Interviewer: The target is a putative phage terminase small subunit, P27 family, from Bacillales.

Target sequence: MAHEYKPKNIRKKAAKDVFYTLANELEKVNKLNDKTYLIINNFALLEQIKLDLIDDIRARGVVELFKNGSQEMMRDNKSVDKVMNTIERQRRLLAELRLTPASEREIVGMVATVEESDEFEKY

Starting antibody Fv, numbered sequentially along each chain: VH: QVQLQQSGPRLVRPSQTLSLTCAISGDSISKFVALWSWIRQSPSRGLEWLGRTYYISEWIDDYAVSVKSRITVNPDTSRNQFTLQLNSVTPEDTALYYCARDGRSPDGTIIPFAYWGQGTLVTVSS VL: QSALTQPASVSGSPGQSITISCTGTSSDVRRGGVVSWYQQHPDKAPKVLLYEDSKRPSGVSSRFSGSKSGNTASLTISGLQAEDQADYHCSSLVRSGRYVFGGGTKLTVL

Folding the sequences together gives this model.
Amino acid sequence: MAHEYKPKNIRKKAAKDVFYTLANELEKVNKLNDKTYLIINNFALLEQIKLDLIDDIRARGVVELFKNGSQEMMRDNKSVDKVMNTIERQRRLLAELRLTPASEREIVGMVATVEESDEFEKY
Amino acid sequence: QVQLQQSGPRLVRPSQTLSLTCAISGDSISKFVALWSWIRQSPSRGLEWLGRTYYISEWIDDYAVSVKSRITVNPDTSRNQFTLQLNSVTPEDTALYYCARDGRSPDGTIIPFAYWGQGTLVTVSS
Amino acid sequence: QSALTQPASVSGSPGQSITISCTGTSSDVRRGGVVSWYQQHPDKAPKVLLYEDSKRPSGVSSRFSGSKSGNTASLTISGLQAEDQADYHCSSLVRSGRYVFGGGTKLTVL
């Protein structure tokens, strides 16, 4: 680690580790700079958010009590949808970095991932 | 398109274990928070949700209170299937058994039991 | 006894509108979870018609509509057709993420 870029607004070790791995891969190809720093910091922040959302699903399950004023109802836990949105944003950020396929596989192996379909079901 | 194909015996003796399998095609059983359920239907009880399993970073199951002491729903990722095991059956467990999976709308809302297996009529008798 | 009460049967003529009710009978159900509706033809698995009280999945006719007021949900079928003759089930999401079903309603199209 020979660079001065550090994660900002990231508290989870797992997310910091993702930041430094991305920074190291970019440094190897002389592409670590202010622009790519913003991208990898956003990627790592999304990783932290994703981990917090997964923790919420473990704690509350797949249901939440939704309150709107004096009204309340039981509905699906919206953290599930938010994790899927976070994964999609991470894919877009990773594509912007133009890493080699080997580097991309390394990063994907470090992040919290789940198997998913590429398409929503039409019903 | 997700398809659910059921298999298993149609006759089980009282006090034994009912075992059914639901094989999945068109999607992975490990899909993020895909809810894989067993539901049964009888003339006296109507439709009855029995339980489910789903994967986030580990497998989680939820069971109906009425069967919680006797039920296990097991995923089998290598065969892309999940099973129902219901122990200590009685004639009251005679029913048409379905496996089912939730769908999702484009805005991410759960559509409960959007996909169903073909059904398996299980009779519990001597 | 089902935690959700539906009429055992309803009937209507082609072209008419009919409504099937689904009412919570216990405090857990009456606090209101989102309601889904299913159509079941003889010897077939149920098919989802509505979810989250009133939303239609893609491919479900706009003749099917839903509403909920208090602890009673309603399925309305307008422009009744012979093919609508089936059993109709409601379900509710209750505390702890479990589902309960109504007893079902047989719709006869005269």

All structures and binding effects here are computed, not measured.

With H: and L: marking the antibody's heavy and light chains, and target residues unprefixed, does combining H:F32I, H:S57T and L:G97A help or hurt binding?

Designer: It is predicted to hurt badly. In the parent sequence, the best design so far, H:F32 rests against V83 and M84, H:S57 hydrogen-bonds to R58, and L:G97 grazes V63. Losing the aromatic ring or crowding the glycine site could matter, but the candidate has no reliable pose to show which.

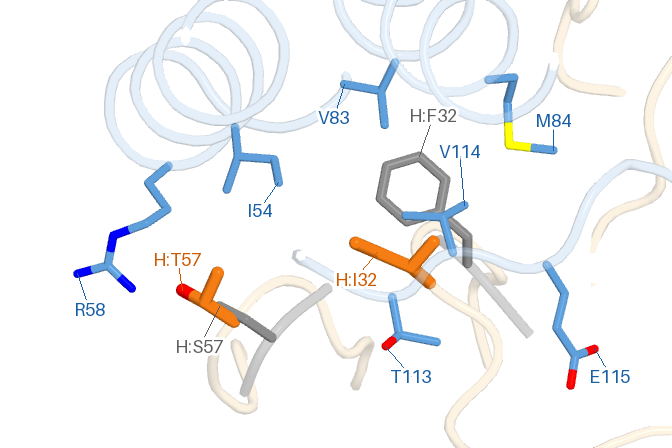
H:F32I and H:S57T, with old side chains gray, new ones orange, and target residues including R58, V83 and M84 blue. Dashes in these pictures mark polar contacts in a single prediction; the text goes by what most predictions agree on, which may be fewer bonds.

Interviewer: Is H:Y115N with L:P57G and L:G97E beneficial, detrimental or neutral?

Designer: Strongly detrimental, by prediction. H:Y115 lies against E121 and hydrogen-bonds to it, which a shorter asparagine may not manage. L:P57 has no stable target contact, while L:G97E adds bulk and charge near hydrophobic V63. The new contacts are uncertain.

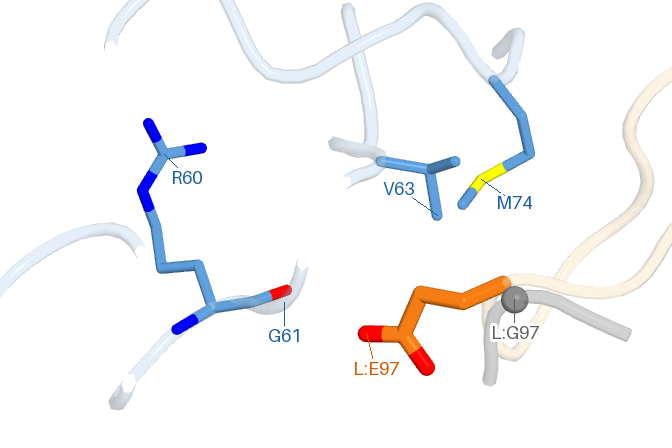
L:G97E with target R60, G61, V63 and M74.

Interviewer: Could H:F32L, H:I110N and L:G97L boost binding?

Designer: No, predicted binding falls sharply. H:I110 sits against D76, and asparagine offers less nonpolar surface for packing. The H:F32 ring and L:G97 are also replaced again, and without a dependable pose I cannot separate the effects.

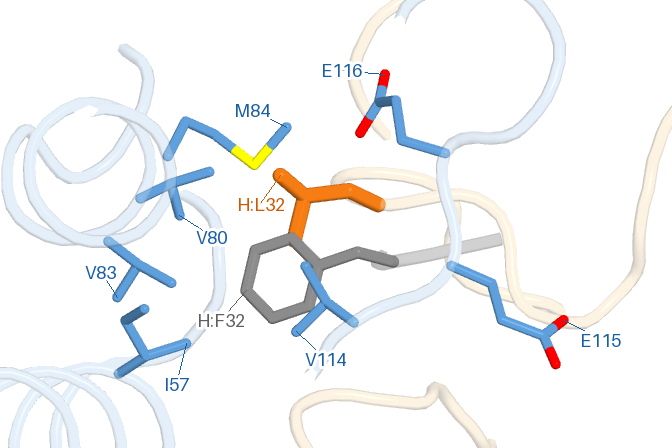
H:F32L with target V80, V83 and M84.

Interviewer: Are H:L35Y, H:T109N and L:V34I expected to increase affinity?

Designer: No, a decrease is expected. H:L35 touches V62, H:T109 hydrogen-bonds to K78, and L:V34 meets M73 and R75 while pairing its backbone with M74. Larger side chains may disturb these fits, though the candidate's placement is unresolved.

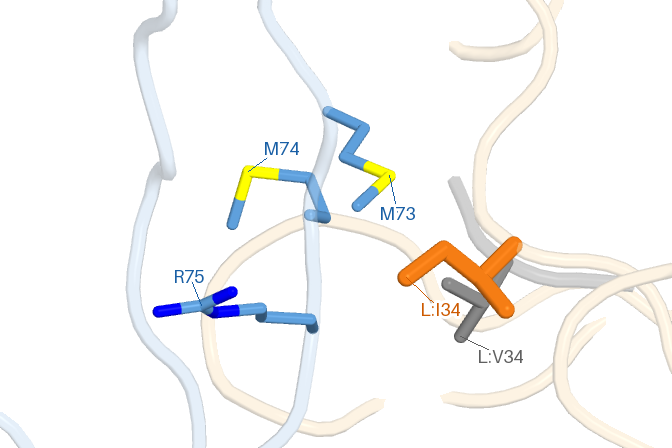
L:V34I laid onto the parent's pose, with target M73, M74 and R75.

Interviewer: How would you classify H:Y54W, H:I111L and L:G97A together?

Designer: As strongly affinity-reducing in the predictions. H:Y54 rests on V62, where tryptophan may be too large, and H:I111 only skims Y123. No trustworthy pose emerges, and the glycine mutation remains another suspect.

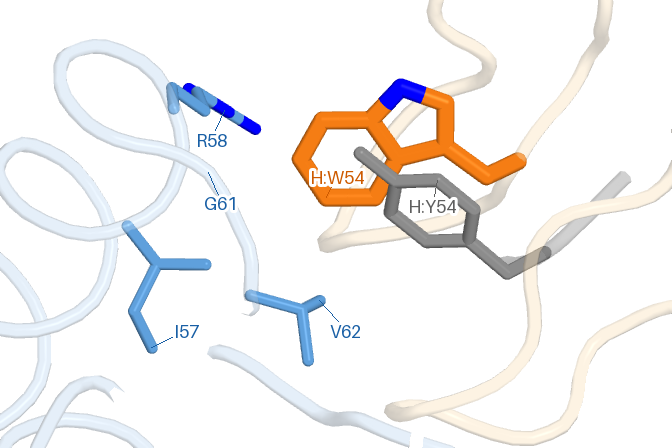
H:Y54W with target I57, R58, G61 and V62.

Interviewer: Tell me whether L:G33F, L:D53N and L:L93V affect binding.

Designer: They seem to: modelled binding weakens greatly. L:L93 nestles against V63, M74 and R75, which valine may not reach. L:G33 brushes M74, where a ring could clash, and L:D53 has no regular partner. The candidate's own geometry is unclear.

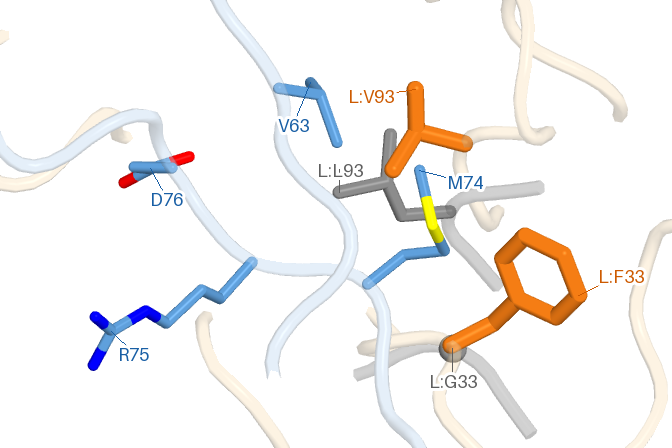
L:L93V and L:G33F with target V63, M74, R75 and D76.

Interviewer: Do H:I60L, L:D53N and L:S96R help or hurt?

Designer: They are predicted to help, and all three enter the parent sequence. None of these positions has a stable contact beforehand. Now H:L60, in CDR-H2, packs against helical I54 and R58, and L:R96, in CDR-L3, hydrogen-bonds to the R58 backbone. L:N53 still lacks a steady partner. Leucine's different branching and arginine's length plausibly provide the reach.

The pose also shifts. H:R104 trades V80 for a salt bridge with D76, H:S57 leaves R58 for K50, H:E58 gains I54, and H:I56 loses R58. No single mutation can take the credit.

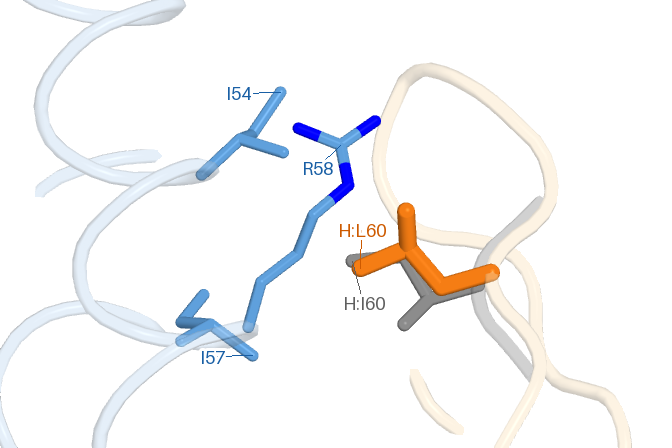
H:I60L with target I54, I57 and R58, the earlier binder laid onto the candidate's pose.

Interviewer: Which label fits H:R104P, H:I110G and L:L93V?

Designer: Highly detrimental to predicted binding. Proline cannot keep the D76 salt bridge. Glycine removes the H:I110 side chain, now lying against V63, M74, R75 and D76, and valine shortens L:L93 beside V63, E64, L65 and M74. Any of these losses could explain why no convincing pose forms.

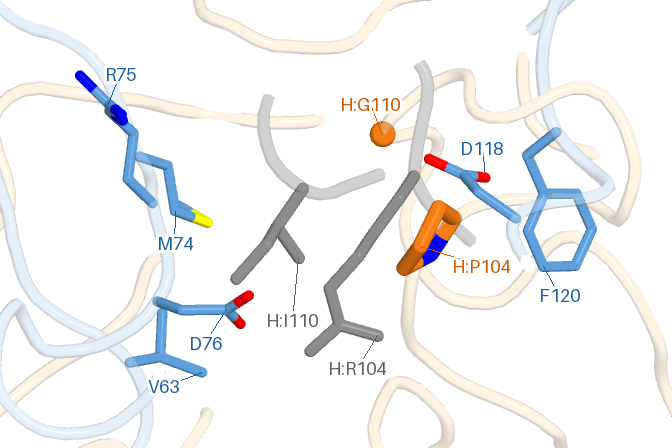
H:I110G and H:R104P laid onto the parent's pose, with target V63, M74, R75 and D76.

Interviewer: Could L:R96S with L:G97A strengthen binding?

Designer: No, it likely reduces binding greatly, according to the prediction. Serine is probably too short for arginine's bond to the R58 backbone. L:G97 skirts R60, G61 and V63, where even a methyl group might crowd the target or strain the loop. The new arrangement is too uncertain to tell.

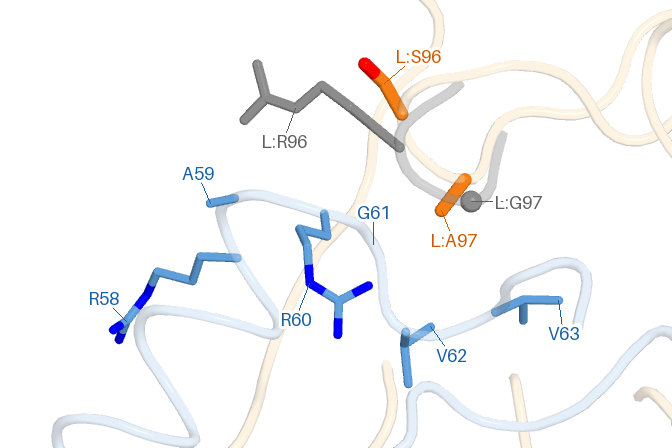
L:R96S and L:G97A laid onto the parent's pose, with target R58 through V63.

Interviewer: Should H:S57P, H:D102G and H:R104N raise affinity?

Designer: No, a large decrease is expected. Neutral asparagine forfeits the charge pairing with D76. Proline could distort the loop where H:S57 meets K50, and H:D102, without a steady target contact, might support the shape of CDR-H3. There is no secure pose to check these ideas against.

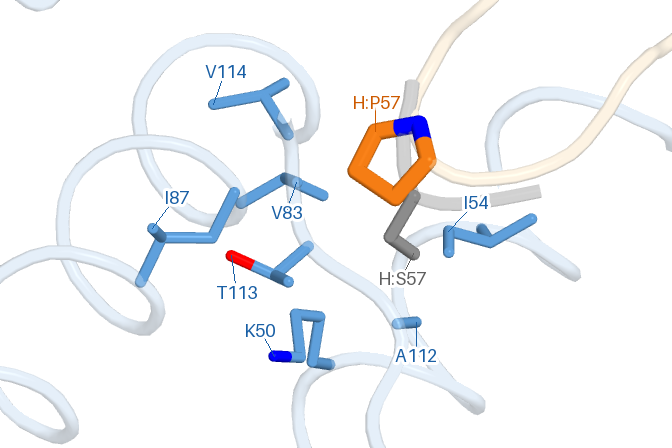
H:S57P with target K50, I54, V83 and I87.

Interviewer: Classify the candidate carrying H:P112T and L:G97L.

Designer: It is computed to be strongly affinity-reducing. H:P112 packs against M74 and may stiffen its loop, so threonine could cost both contact and shape. Leucine adds considerable bulk at L:G97. The candidate cannot be placed reliably.

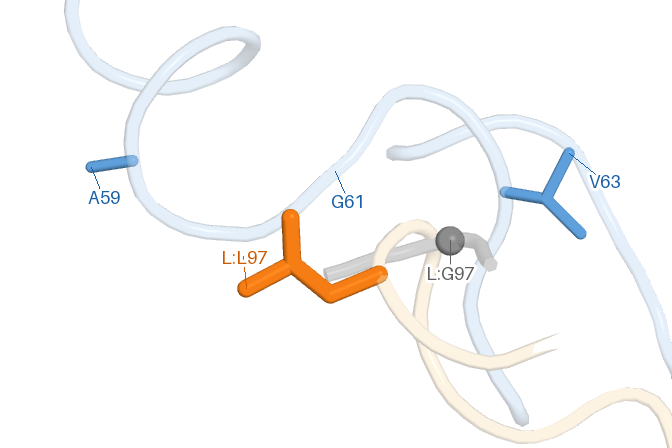
L:G97L laid onto the parent's pose, with target A59, G61 and V63.

Interviewer: Do H:D27H and H:F32H affect binding?

Designer: They seem to: predicted binding improves, and both join the parent sequence. The contacts do not explain why. H:F32 touches V80, V83, M84 and V114, whereas histidine keeps only M84, and neither H:D27 nor H:H27 has a steady partner. Elsewhere H:V33 gains D76, while H:L60 loses R58 and H:I110 loses D76. Removing a negative charge might suit the target's acidic tail, since H:D27 lies near E121 in the starting design.

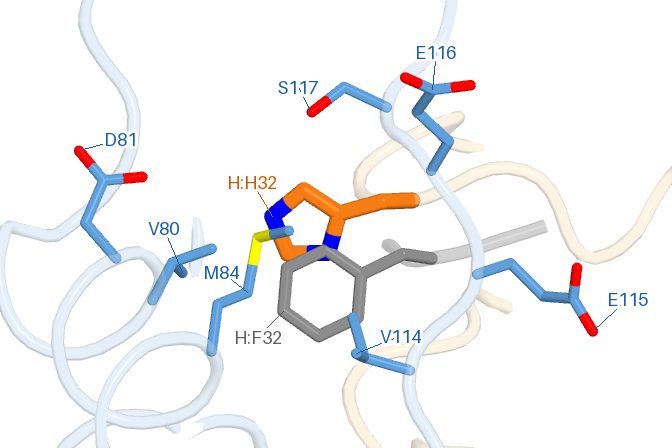
H:F32H with target V80, M84 and V114.

Interviewer: Does L:R96D with L:G97A hurt or help?

Designer: It hurts predicted binding severely. In this parent, L:R96 only brushes A59, R60 and G61, with L:G97 alongside. Aspartate shortens the side chain and reverses its charge, but the pose is indeterminate and the lost glycine could equally be responsible.

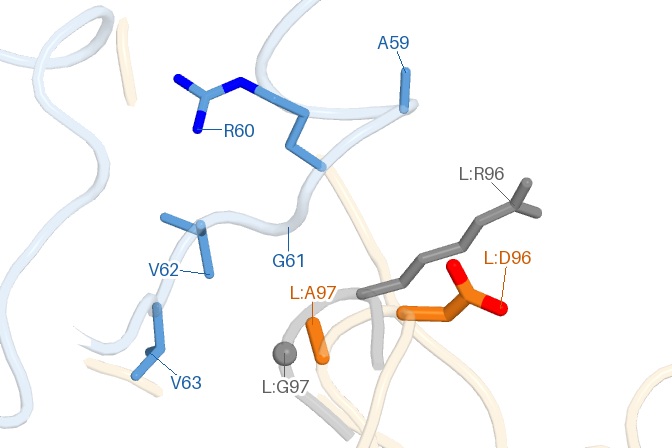
L:G97A and L:R96D laid onto the parent's pose, with target A59 through V63.

Interviewer: Choose a label for H:H27D, H:H32F and L:R96N.

Designer: Strongly detrimental, as modelled. The pose shifts, with H:D27 near like-charged E121. H:F32 regains broad hydrophobic contact, but H:V33 loses D76 and H:I56 loses V80. L:N96 grazes the same residues as arginine. This candidate is the previous parent plus L:R96N, so the size of the drop hints that arginine matters despite its light contact.

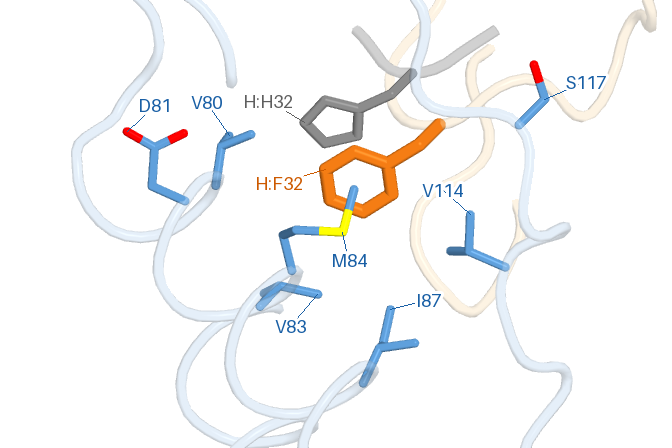
H:H32F with target V80, V83, M84, I87 and V114.

Interviewer: Could H:R104E and L:G32I boost binding?

Designer: No, a reduction is predicted. Glutamate loses the D76 salt bridge, plausibly through repulsion, and isoleucine loses the faint contact L:G32 has with L65 and E72. The H:R101 bridge to E121 also goes. New bonds from L:E52 to the M74 backbone, and from L:N53 and L:K68 to E72, apparently do not compensate.

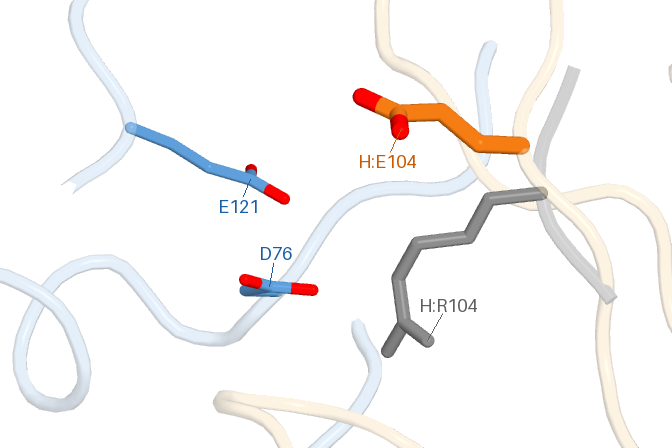
H:R104E with target D76 and E121.

Interviewer: Are H:H32F, H:V33N and H:E58Q expected to increase affinity?

Designer: Yes, an increase is expected, and all three are kept. Phenylalanine extends the M84 contact to V80, V83 and V114. H:N33 stays against V80 and turns valine's packing with D76 into a hydrogen bond, which suits a carboxylate. H:Q58 retains I54 and exchanges the R58 salt bridge for a hydrogen bond.

H:K31 also gains a bond to the E116 backbone, while H:I56 loses I57, H:R101 loses E121 and H:I111 loses Y123. The benefit belongs to the combination.

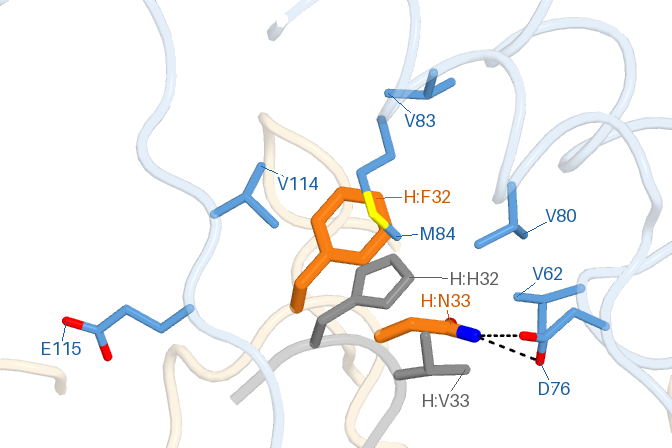
H:H32F and H:V33N with target D76, V80, V83, M84 and V114.

Interviewer: Which design is best overall?

Designer: That candidate, whose predicted binding is far better than the start's, with a confidently modelled interface. It carries H:D27H, H:V33N, H:E58Q, H:I60L, L:D53N and L:S96R.

Its sequence: VH: QVQLQQSGPRLVRPSQTLSLTCAISGHSISKFNALWSWIRQSPSRGLEWLGRTYYISQWLDDYAVSVKSRITVNPDTSRNQFTLQLNSVTPEDTALYYCARDGRSPDGTIIPFAYWGQGTLVTVSS VL: QSALTQPASVSGSPGQSITISCTGTSSDVRRGGVVSWYQQHPDKAPKVLLYENSKRPSGVSSRFSGSKSGNTASLTISGLQAEDQADYHCSSLVRRGRYVFGGGTKLTVL

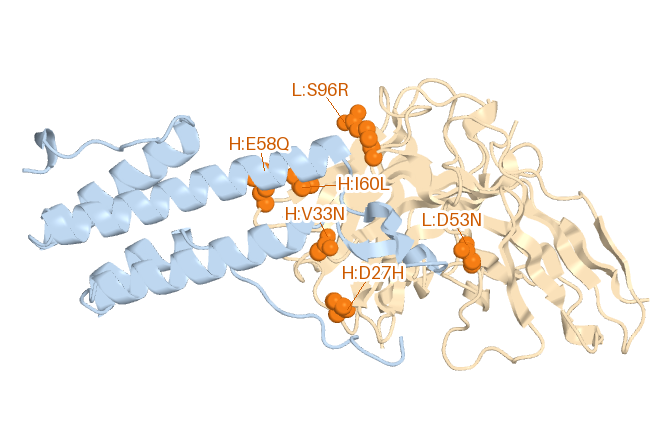
The whole final complex, with the target pale blue, the binder pale orange and side chains that differ from the start as orange spheres.

Interviewer: What does this target want from a binder?

Designer: The predictions favor hydrophobic packing around V63 and M74, supplied by H:I110, H:P112, L:V34, L:L93 and L:Y99, with H:I110 also pairing its backbone with M74. H:L35 and H:Y54 cover V62. On the helices, H:L60 meets I54, and H:F32 and H:I56 cover V80 and V83, although H:H32 also appears in an improved candidate.

Around that packing, they favor positive charges facing the target's acids: H:R104 at D76, H:R101 at E119 and L:K68 at E72. Amides provide hydrogen bonds, from H:N33 to D76, H:Q58 to R58 and L:N53 to E72, and the long L:R96 reaches the R58 backbone.

They disfavor shrinking H:I110 or L:L93, removing the arginine at H:R104 or L:R96, and replacing L:G97, where every candidate with alanine, glutamate or leucine fares far worse. Because the mutations come in groups, each of these preferences remains an inference.